The starting design was a nanobody that sat against the C-terminal end of isopentenyl-diphosphate Delta-isomerase from Actinomycetes, holding it mainly with CDR2 and CDR3. All structures here were modelled, and whether a change helped or hurt binding was a computed prediction that no experiment checked.

Target sequence: MTLLQEHSDDSQAEQEVVVLCNPDGAPRGTALKAEVHTTQTPLHRAFSCYIFDEDAHLLLTRRAVGKKTWPGVWTNSVCGHPSPGESDEEAIYRRLAEELGASANAHPHPVLPFFSYEAVDASGIMEREFCPVYRLDIQRQQLGLDPNPDEVAQILWVPFDKVVRTATFIPELLSPWMVEQLSQWPDTV

Starting nanobody: QVQLQESGGGLVQAGGSLTLSCAVSGLISRIQSTGWFRQAPGKEREFVAAIIRLIDFTYYTDSVKGRFTISRDNAKNTVFLQMNSLKPEDTAVYYCAAGKPITVDLIQRPSGYAYWGQGTQVTVSS

In silico complex, binder last:
């Protein structure tokens, strides 16, 4: 995998890499993020993080309309791709800041540590991820939300049981990975 | 890895009642929904009712609404189907199924469920 060396203004975004992985999530190389999503996307590492406040309300985010994949679609709180050598927890905190302008003192806890999925969006682009799922339990007023409009179009705090009912009755309103993650959600208090 | 055992079937007169039980054992953490299906001789297996663990949600096929009630006892890992006002057309082998699906479309389909019981016969005489 060769980084582009000739394009200074776009080089940070086009030089961003994702971690390719085996089905068990073990790293096996890297690929440029700008090139990785095709009709035959290689399996790569990601994460999903569900942020709950003190009343068990889930923070939902609507993807910005300018996103390459699933633009304008409602989904979990934070998603992203760890960089090489970055832990999932480090990636969660980084994307919290980048997407939501937020920080948290709490540590994320795994919910589905071996979750993986593939899906094709409306444009025909495939996503294939080994995507451990985490939850982050916070006090809402300590989170400090200031969403980045390039990443997030809208946010909404919703009781978790109502989110699950949405996936039950109208799964098309939520991202396909969120519906699948909810179908595997563990029995918790 | 998940085992399902139905019980409570039998012979009953039209208008009567039966309660079916489905005991779930093994890797129960892999189960989000439990459903009941039935198959009459010469017919396809059809959906009867389902319950979703994560929320208090039950769903029924139209022909049993108001007569059948699905419920769950979390302490015993058992799902029940209370069948009232039984009709001869309810005669079938009743199967318990379990799996991950949470959407209304998938909970109605046999293909949505990874685990199945052996079935219990319900016969409704006129």
């Amino acid at each position: 995998m060769t980084l582009l060396q000739e394009h200074s203004d776009d080089s940070q975004a086009e030089q961003e890499v994702v971690v390719l992985c085996n089905p068990d999530g073990a790293p096996r190389g890297t690929a440029l993020k700008a090139e990785v999503h095709t009709t035959q996307t290689p399996l790569h590492r990601a994460f999903s993080c569900y942020i709950f406040d003190e009343d068990a309300h889930l923070l939902l985010t609507r993807r910005a309309v300018g996103k390459k994949t699933w633009p304008g679609v409602w989904t979990n709180s934070v998603c992203g791709h760890p960089s090489p050598g970055e832990s999932d927890e480090e990636a969660i905190y980084r994307r919290l800041a980048e997407e939501l302008g937020a920080s948290a003192n709490a540590h994320p806890h795994p919910v589905l540590p071996f979750f993986s999925y593939e899906a094709v969006d409306a444009s025909g682009i495939m996503e294939r991820e080994f995507c451990p799922v985490y939850r982050l339990d916070i006090q809402r007023q300590q989170l400090g939300l200031d969403p980045n409009p390039d990443e997030v179009a809208q946010i909404l705090w919703v009781p978790f049981d109502k989110v699950v009912r949405t996936a039950t009755f109208i799964p098309e309103l939520l991202s396909p990975w969120m519906v699948e993650q909810l179908s595997q959600w563990p029995d918790t208090v | 890895q998940v085992q399902l055992q139905e019980s409570g079937g039998g012979l009953v007169q039209a208008g009567g009642s039966l309660t079916l039980s489905c005991a779930v054992s093994g890797l129960i953490s892999r189960i989000q929904s439990t459903g009941w299906f039935r198959q009459a001789p010469g017919k396809e297996r059809e959906f009867v009712a389902a319950i979703i663990r994560l929320i208090d949600f039950t769903y029924y096929t139209d022909s049993v609404k108001g007569r059948f009630t699905i419920s769950r006892d979390n302490a015993k890992n058992t799902v029940f189907l209370q069948m009232n006002s039984l009709k001869p057309e309810d005669t079938a082998v009743y199967y318990c199924a379990a799996g991950k699906p949470i959407t209304v479309d998938l909970i109605q389909r046999p293909s949505g469920y990874a685990y199945w019981g052996q079935g219990t016969q319900v016969t409704v005489s006129s």

Residues are numbered sequentially along each chain, with no antibody numbering scheme. Every target residue mentioned is numbered 160 or above, and all lower numbers belong to the nanobody.

The site was a helical surface that ran into a loop carrying W185 and D187. From CDR2, L54 nestled against the target's F160, V164 and W185, I55 lay along D161, V164 and R165, and F57 covered T168 and F169. R53 formed a salt bridge with D187 and, like Q32 in CDR1, hydrogen-bonded to the backbone of W185. From CDR3, K100 met Q184, I102 lay against L182 and S183, and T103 rested on P171. Both I102 and V104 used their backbones to hydrogen-bond to T168.

Each mutant was built on the best design so far, called the parent, and compared with it.

The first mutant, L54→F, ranked far lower than the parent. Leucine had occupied the hydrophobic patch formed by the target's F160, V164 and W185, and with phenylalanine the nanobody could no longer be placed reliably. An aromatic ring can look like a natural partner for aromatic neighbors, but it is larger and more rigid than leucine and probably did not fit.

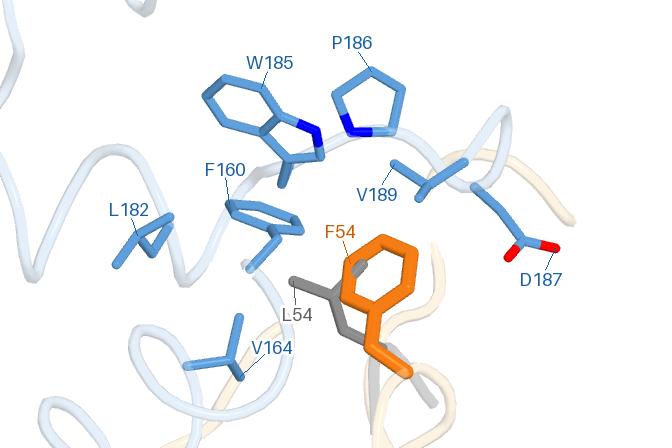
L54→F near target residues F160, V164, L182 and W185, with the old side chain in gray, the new one in orange and the target's residues in blue. Only one of the repeated predictions is pictured each time, with dashes for its possible hydrogen bonds; the text counts only contacts that most of the models share.

I52→L/L54→F/F57→V/T103→D also underperformed badly in silico, leaving the binding mode uncertain. Besides repeating the phenylalanine at 54, it reshaped a side chain that grazed the target's T168, removed the ring covering T168 and F169, and put a charge where threonine had met P171. Since L54→F had been damaging alone, the result said little about the other three.

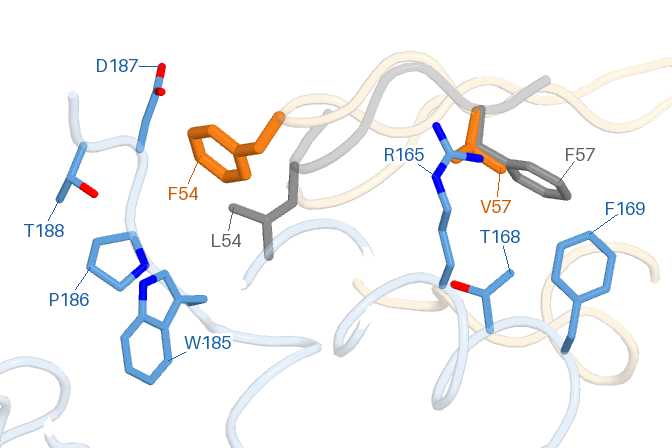
L54→F and F57→V, with the mutant laid onto the parent's pose, near target residues R165, T168, F169 and W185.

On its own, I52→H was predicted to destabilize the complex severely. Isoleucine had only brushed the target's T168, yet histidine left no convincing bound arrangement. So faint a contact does not explain the loss. The isoleucine may have helped support CDR2, a job for which a polar ring would be poorly suited.

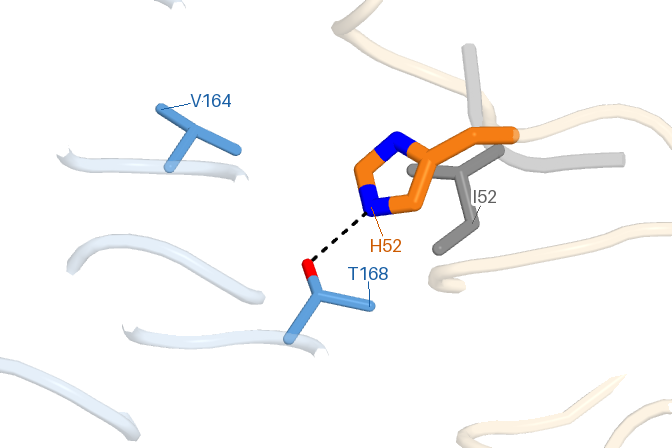
I52→H beside target residues V164 and T168.

I52→K/R53→L/L54→M/I102→L ranked far lower as well, and its position on the target was unresolved. It put a charge at 52 and removed the arginine that had paired with the target's D187. It also changed the shapes of two hydrophobic side chains, the one at 54 facing F160, V164 and W185 and the one at 102 facing L182 and S183. Any of these could have contributed.

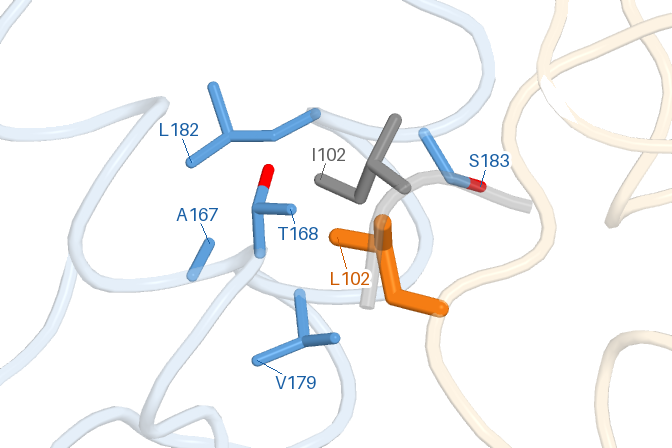
I102→L among target residues A167, T168, V179, L182 and S183.

L54→I/I55→L/P101→S/T103→V outperformed the parent in silico. I54 kept the contacts with the target's F160, V164 and W185 and added L182, while L55 stayed on D161 and V164 but let go of R165. V103 rested on P171 as threonine had, with a methyl in place of a hydroxyl, which should suit proline's nonpolar ring. Neither residue at 101 made lasting contact with the target.

The neighbors adjusted too. F57 moved from T168 and F169 to D161, V164 and R165, and R53 lay less closely against D187, though their salt bridge remained. A better fit among similarly sized nonpolar side chains is a plausible reading, but no single mutation could take the credit. All four were carried forward in the new parent.

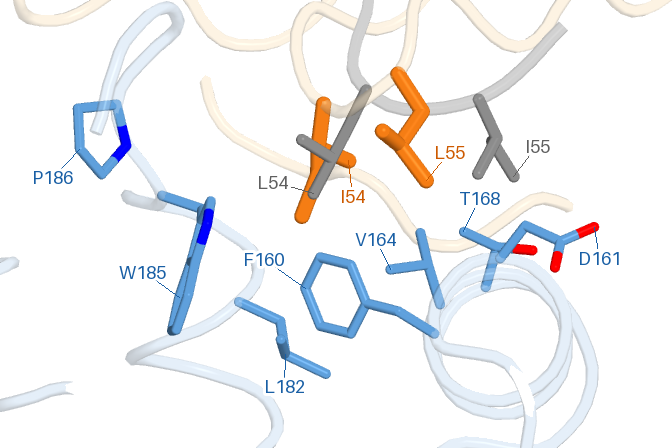
L54→I and I55→L with target residues F160, D161, V164, L182 and W185.

With R53→Y, the design ranked far lower. Arginine had formed the salt bridge with the target's D187, and the tyrosine mutant had no dependable placement. Tyrosine lacks both the charge and the flexible, hydrogen-bonding reach of arginine, and either might have mattered beside this loop.

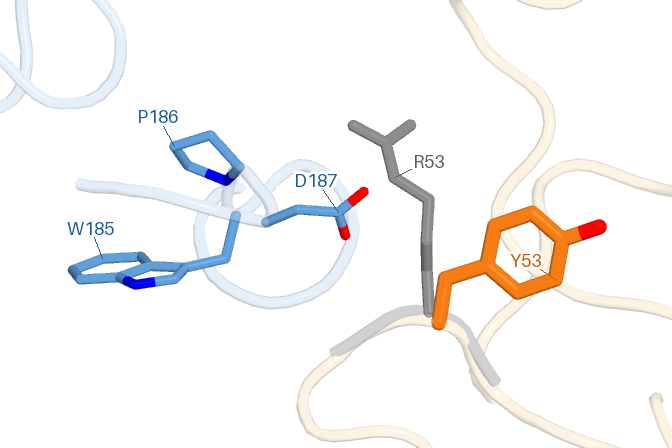
R53→Y, with the mutant laid onto the parent's pose, beside target residues W185, P186 and D187.

Q32→Y/L55→H/F57→M/V103→Y was predicted to destabilize the complex greatly, and no clear docking emerged. In the parent, Q32 had hydrogen-bonded to the backbone of the target's S183, L55 and F57 had shared the surface around D161 and V164, and V103 had met P171. Bulky rings at 32 and 103 may have caused crowding, while the changes at 55 and 57 may have loosened the packing. Their effects could not be separated.

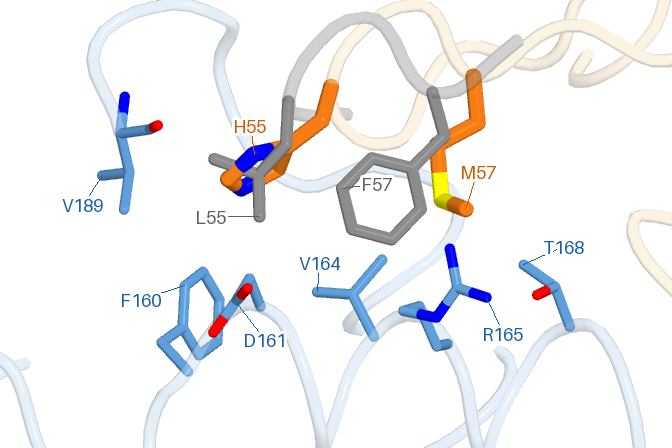
F57→M and L55→H near target residues F160, D161, V164 and R165.

The small step V104→I was predicted to stabilize the complex, and it joined the parent. Like valine, isoleucine lay against the target's T168 and F169 and made a backbone-to-backbone hydrogen bond with T168. Its extra carbon probably filled that space a little more fully.

Nearby, I102 exchanged packing against T168 for a backbone hydrogen bond to it, and the nanobody's Y59 lost a hydrogen bond to the same residue. Farther away, R53 settled back against D187.

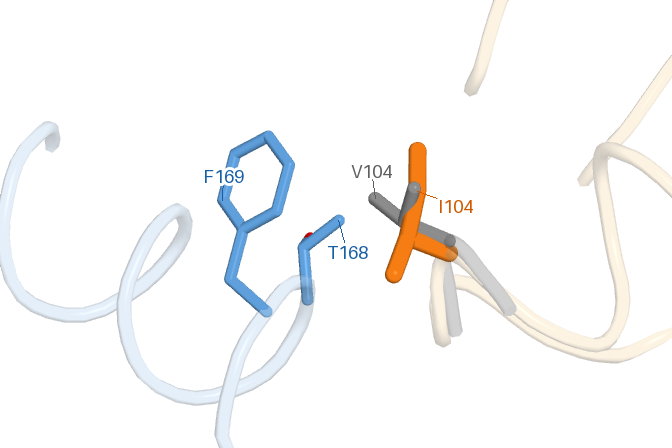
I104→I's position, showing V104→I against target residues T168 and F169.

At the same position, I104→P underperformed by a wide margin in silico. The backbone hydrogen bond to the target's T168 and the packing against T168 and F169 gave way to an uncertain binding mode. Proline has no amide hydrogen to donate and restricts the shape of the chain, so it probably disrupted a backbone pairing that both valine and isoleucine allowed.

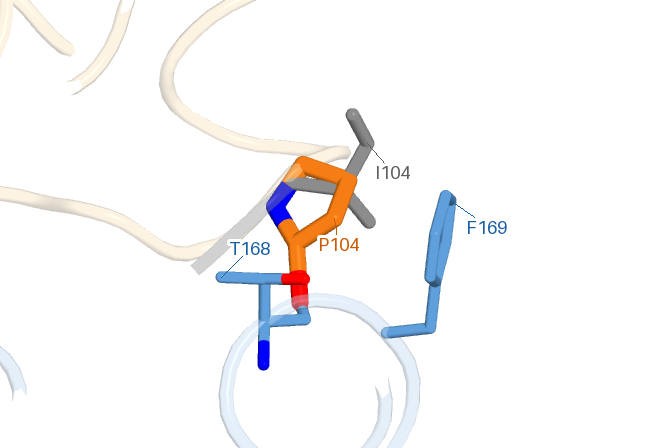
I104→P next to target residues T168 and F169.

Q108→E left the ranking essentially unchanged. Neither glutamine nor glutamate at this CDR3 position made sustained contact with the target, so the new charge apparently had little to attract or repel. The parent kept its glutamine.

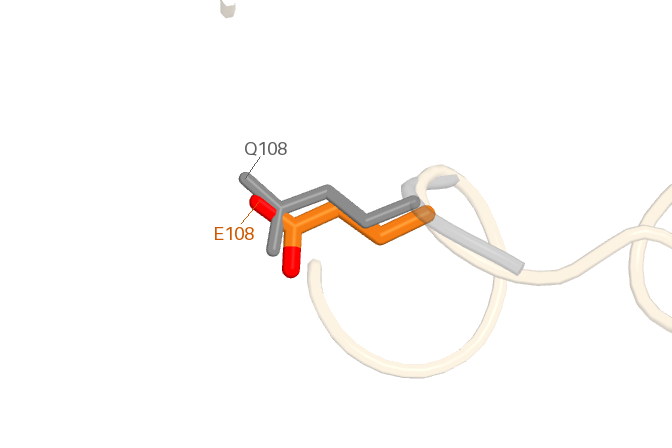
Q108→E, with no target residue close enough to be drawn.

Y59→Q ranked far lower than the parent. The tyrosine in CDR2 had rested against the target's F169, which glutamine hardly reached. F57 shifted toward T168 and F169 and gave up D161 and V164. This suggested that the tyrosine both covered F169 and helped keep its neighbor in place.

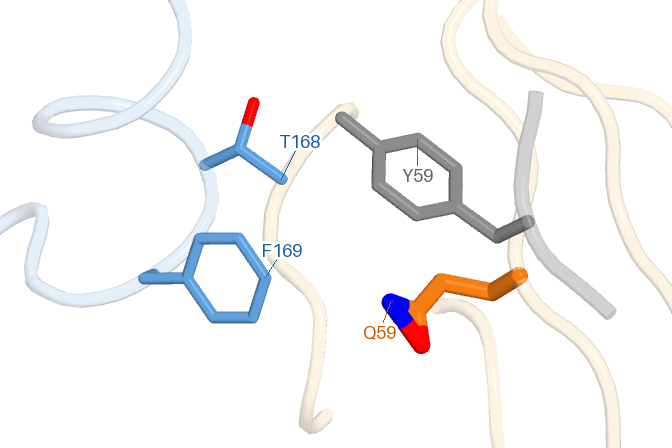
Y59→Q beside target residues T168 and F169.

Q32→G outperformed the parent by a large margin in silico and was carried forward. On contacts alone this was surprising. Glutamine had leaned on the target's S183 and hydrogen-bonded to the backbones of S183 and W185, whereas glycine made only glancing contact with S183.

Other residues, however, found new partners. R53 gained a hydrogen bond to the backbone of Q184, K100 gained a backbone hydrogen bond to S183, and the framework residue N74 came to rest against D187. Removing the side chain may have let the nanobody settle more closely, or given CDR1 useful flexibility. R53 also lost its salt bridge with D187, so that pairing was evidently not essential, and its loss may not have been the whole story behind R53→Y.

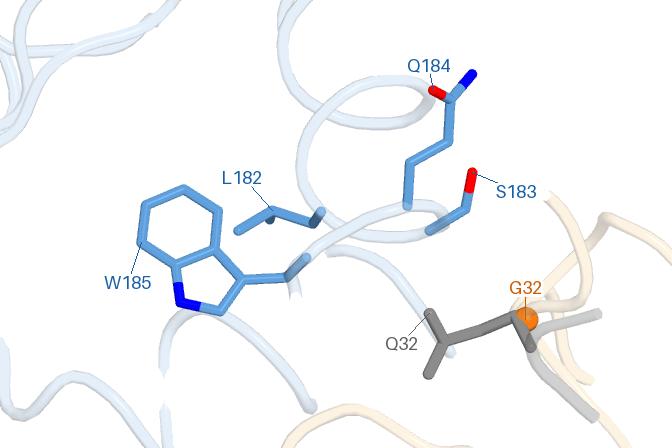
Q32→G near target residues L182, S183, Q184 and W185.

Y59→L was predicted to destabilize the complex sharply. In this parent the tyrosine covered the target's T168 and F169, and leucine only skimmed F169. F57 again drifted toward F169 and away from D161, and I52 pressed against T168. Meanwhile L55 lost contact with F160, and R53 lost its hydrogen bond to Q184. With both a polar and a nonpolar replacement falling short, the size and flat face of the ring seemed to be what counted.

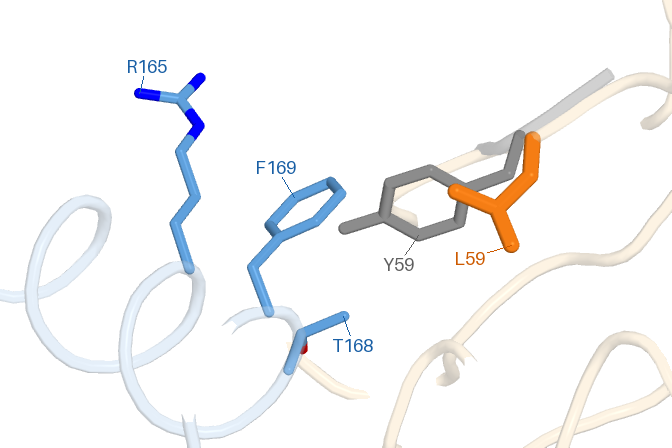
Y59→L near target residues R165, T168 and F169.

R30→G performed about as well as the parent in silico and was not kept. The CDR1 arginine had lain against the target's Q184. With glycine that contact disappeared, along with the backbone hydrogen bond from K100 to S183. These interactions apparently contributed little, or their loss was offset in a way the contacts did not reveal.

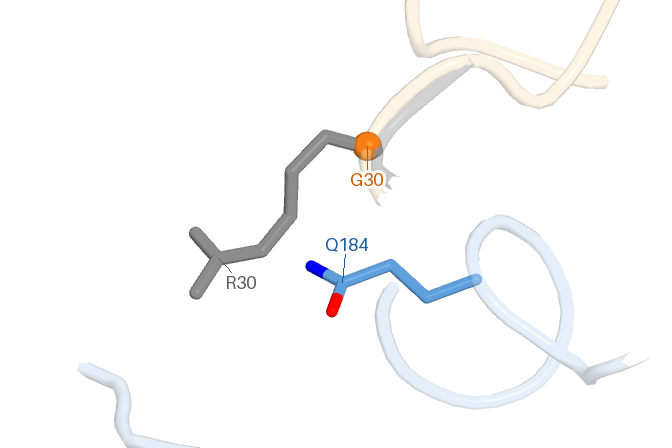
R30→G beside target residue Q184.

F57→I ranked lower, so phenylalanine stayed. Isoleucine still reached the target's V164 and R165 but no longer met D161, and R53 lost its hydrogen bond to the backbone of Q184. The broader ring probably spanned this stretch of helix better and helped steady the rest of CDR2.

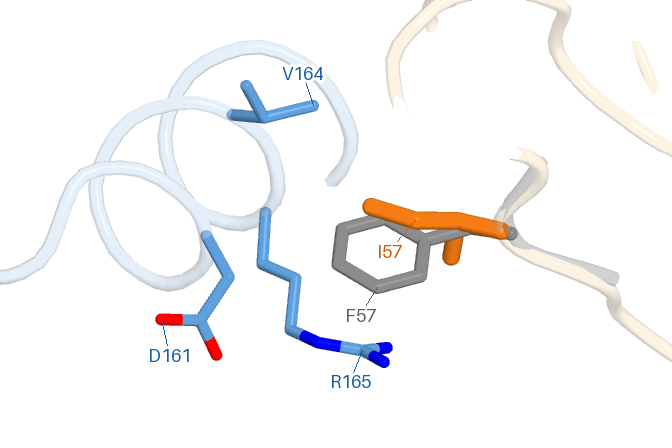
F57→I against target residues D161, V164 and R165.

The best design overall was therefore Q32→G/L54→I/I55→L/P101→S/T103→V/V104→I. It ranked far higher than the starting nanobody, and its interface was modelled with confidence. In that model the framework residue R72 formed a salt bridge with the target's D187.

Final nanobody: QVQLQESGGGLVQAGGSLTLSCAVSGLISRIGSTGWFRQAPGKEREFVAAIIRILDFTYYTDSVKGRFTISRDNAKNTVFLQMNSLKPEDTAVYYCAAGKSIVIDLIQRPSGYAYWGQGTQVTVSS

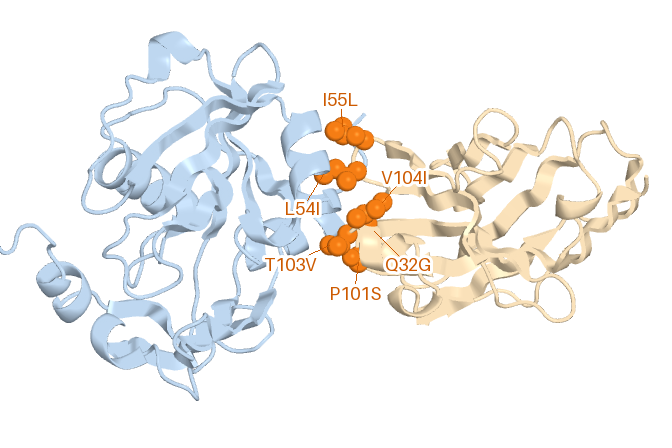
The whole final complex, with the target in pale blue, the nanobody in pale orange and the side chains that differ from the start as orange spheres.

For this target, the predictions favored medium-sized aliphatic side chains at the center of the interface. I54 faced the target's F160, V164, L182 and W185, with L55 alongside, while I102 met L182 and S183 and V103 met P171. The choices at 54, 55 and 103 were supported only as part of a group. Isoleucine was preferred to valine at 104, with its backbone free to pair with T168. Aromatic rings were favored at 57, across D161, V164 and R165, and especially at 59, over T168 and F169.

Along the target's S183 to D187, the predictions favored arginine at 53, hydrogen-bonding to the backbone, and glycine at 32. Positions 30 and 108 tolerated the changes tried. The things to avoid were the rings tested at 52, 53 and 54, proline at 104, and smaller, nonaromatic replacements at 57 and 59.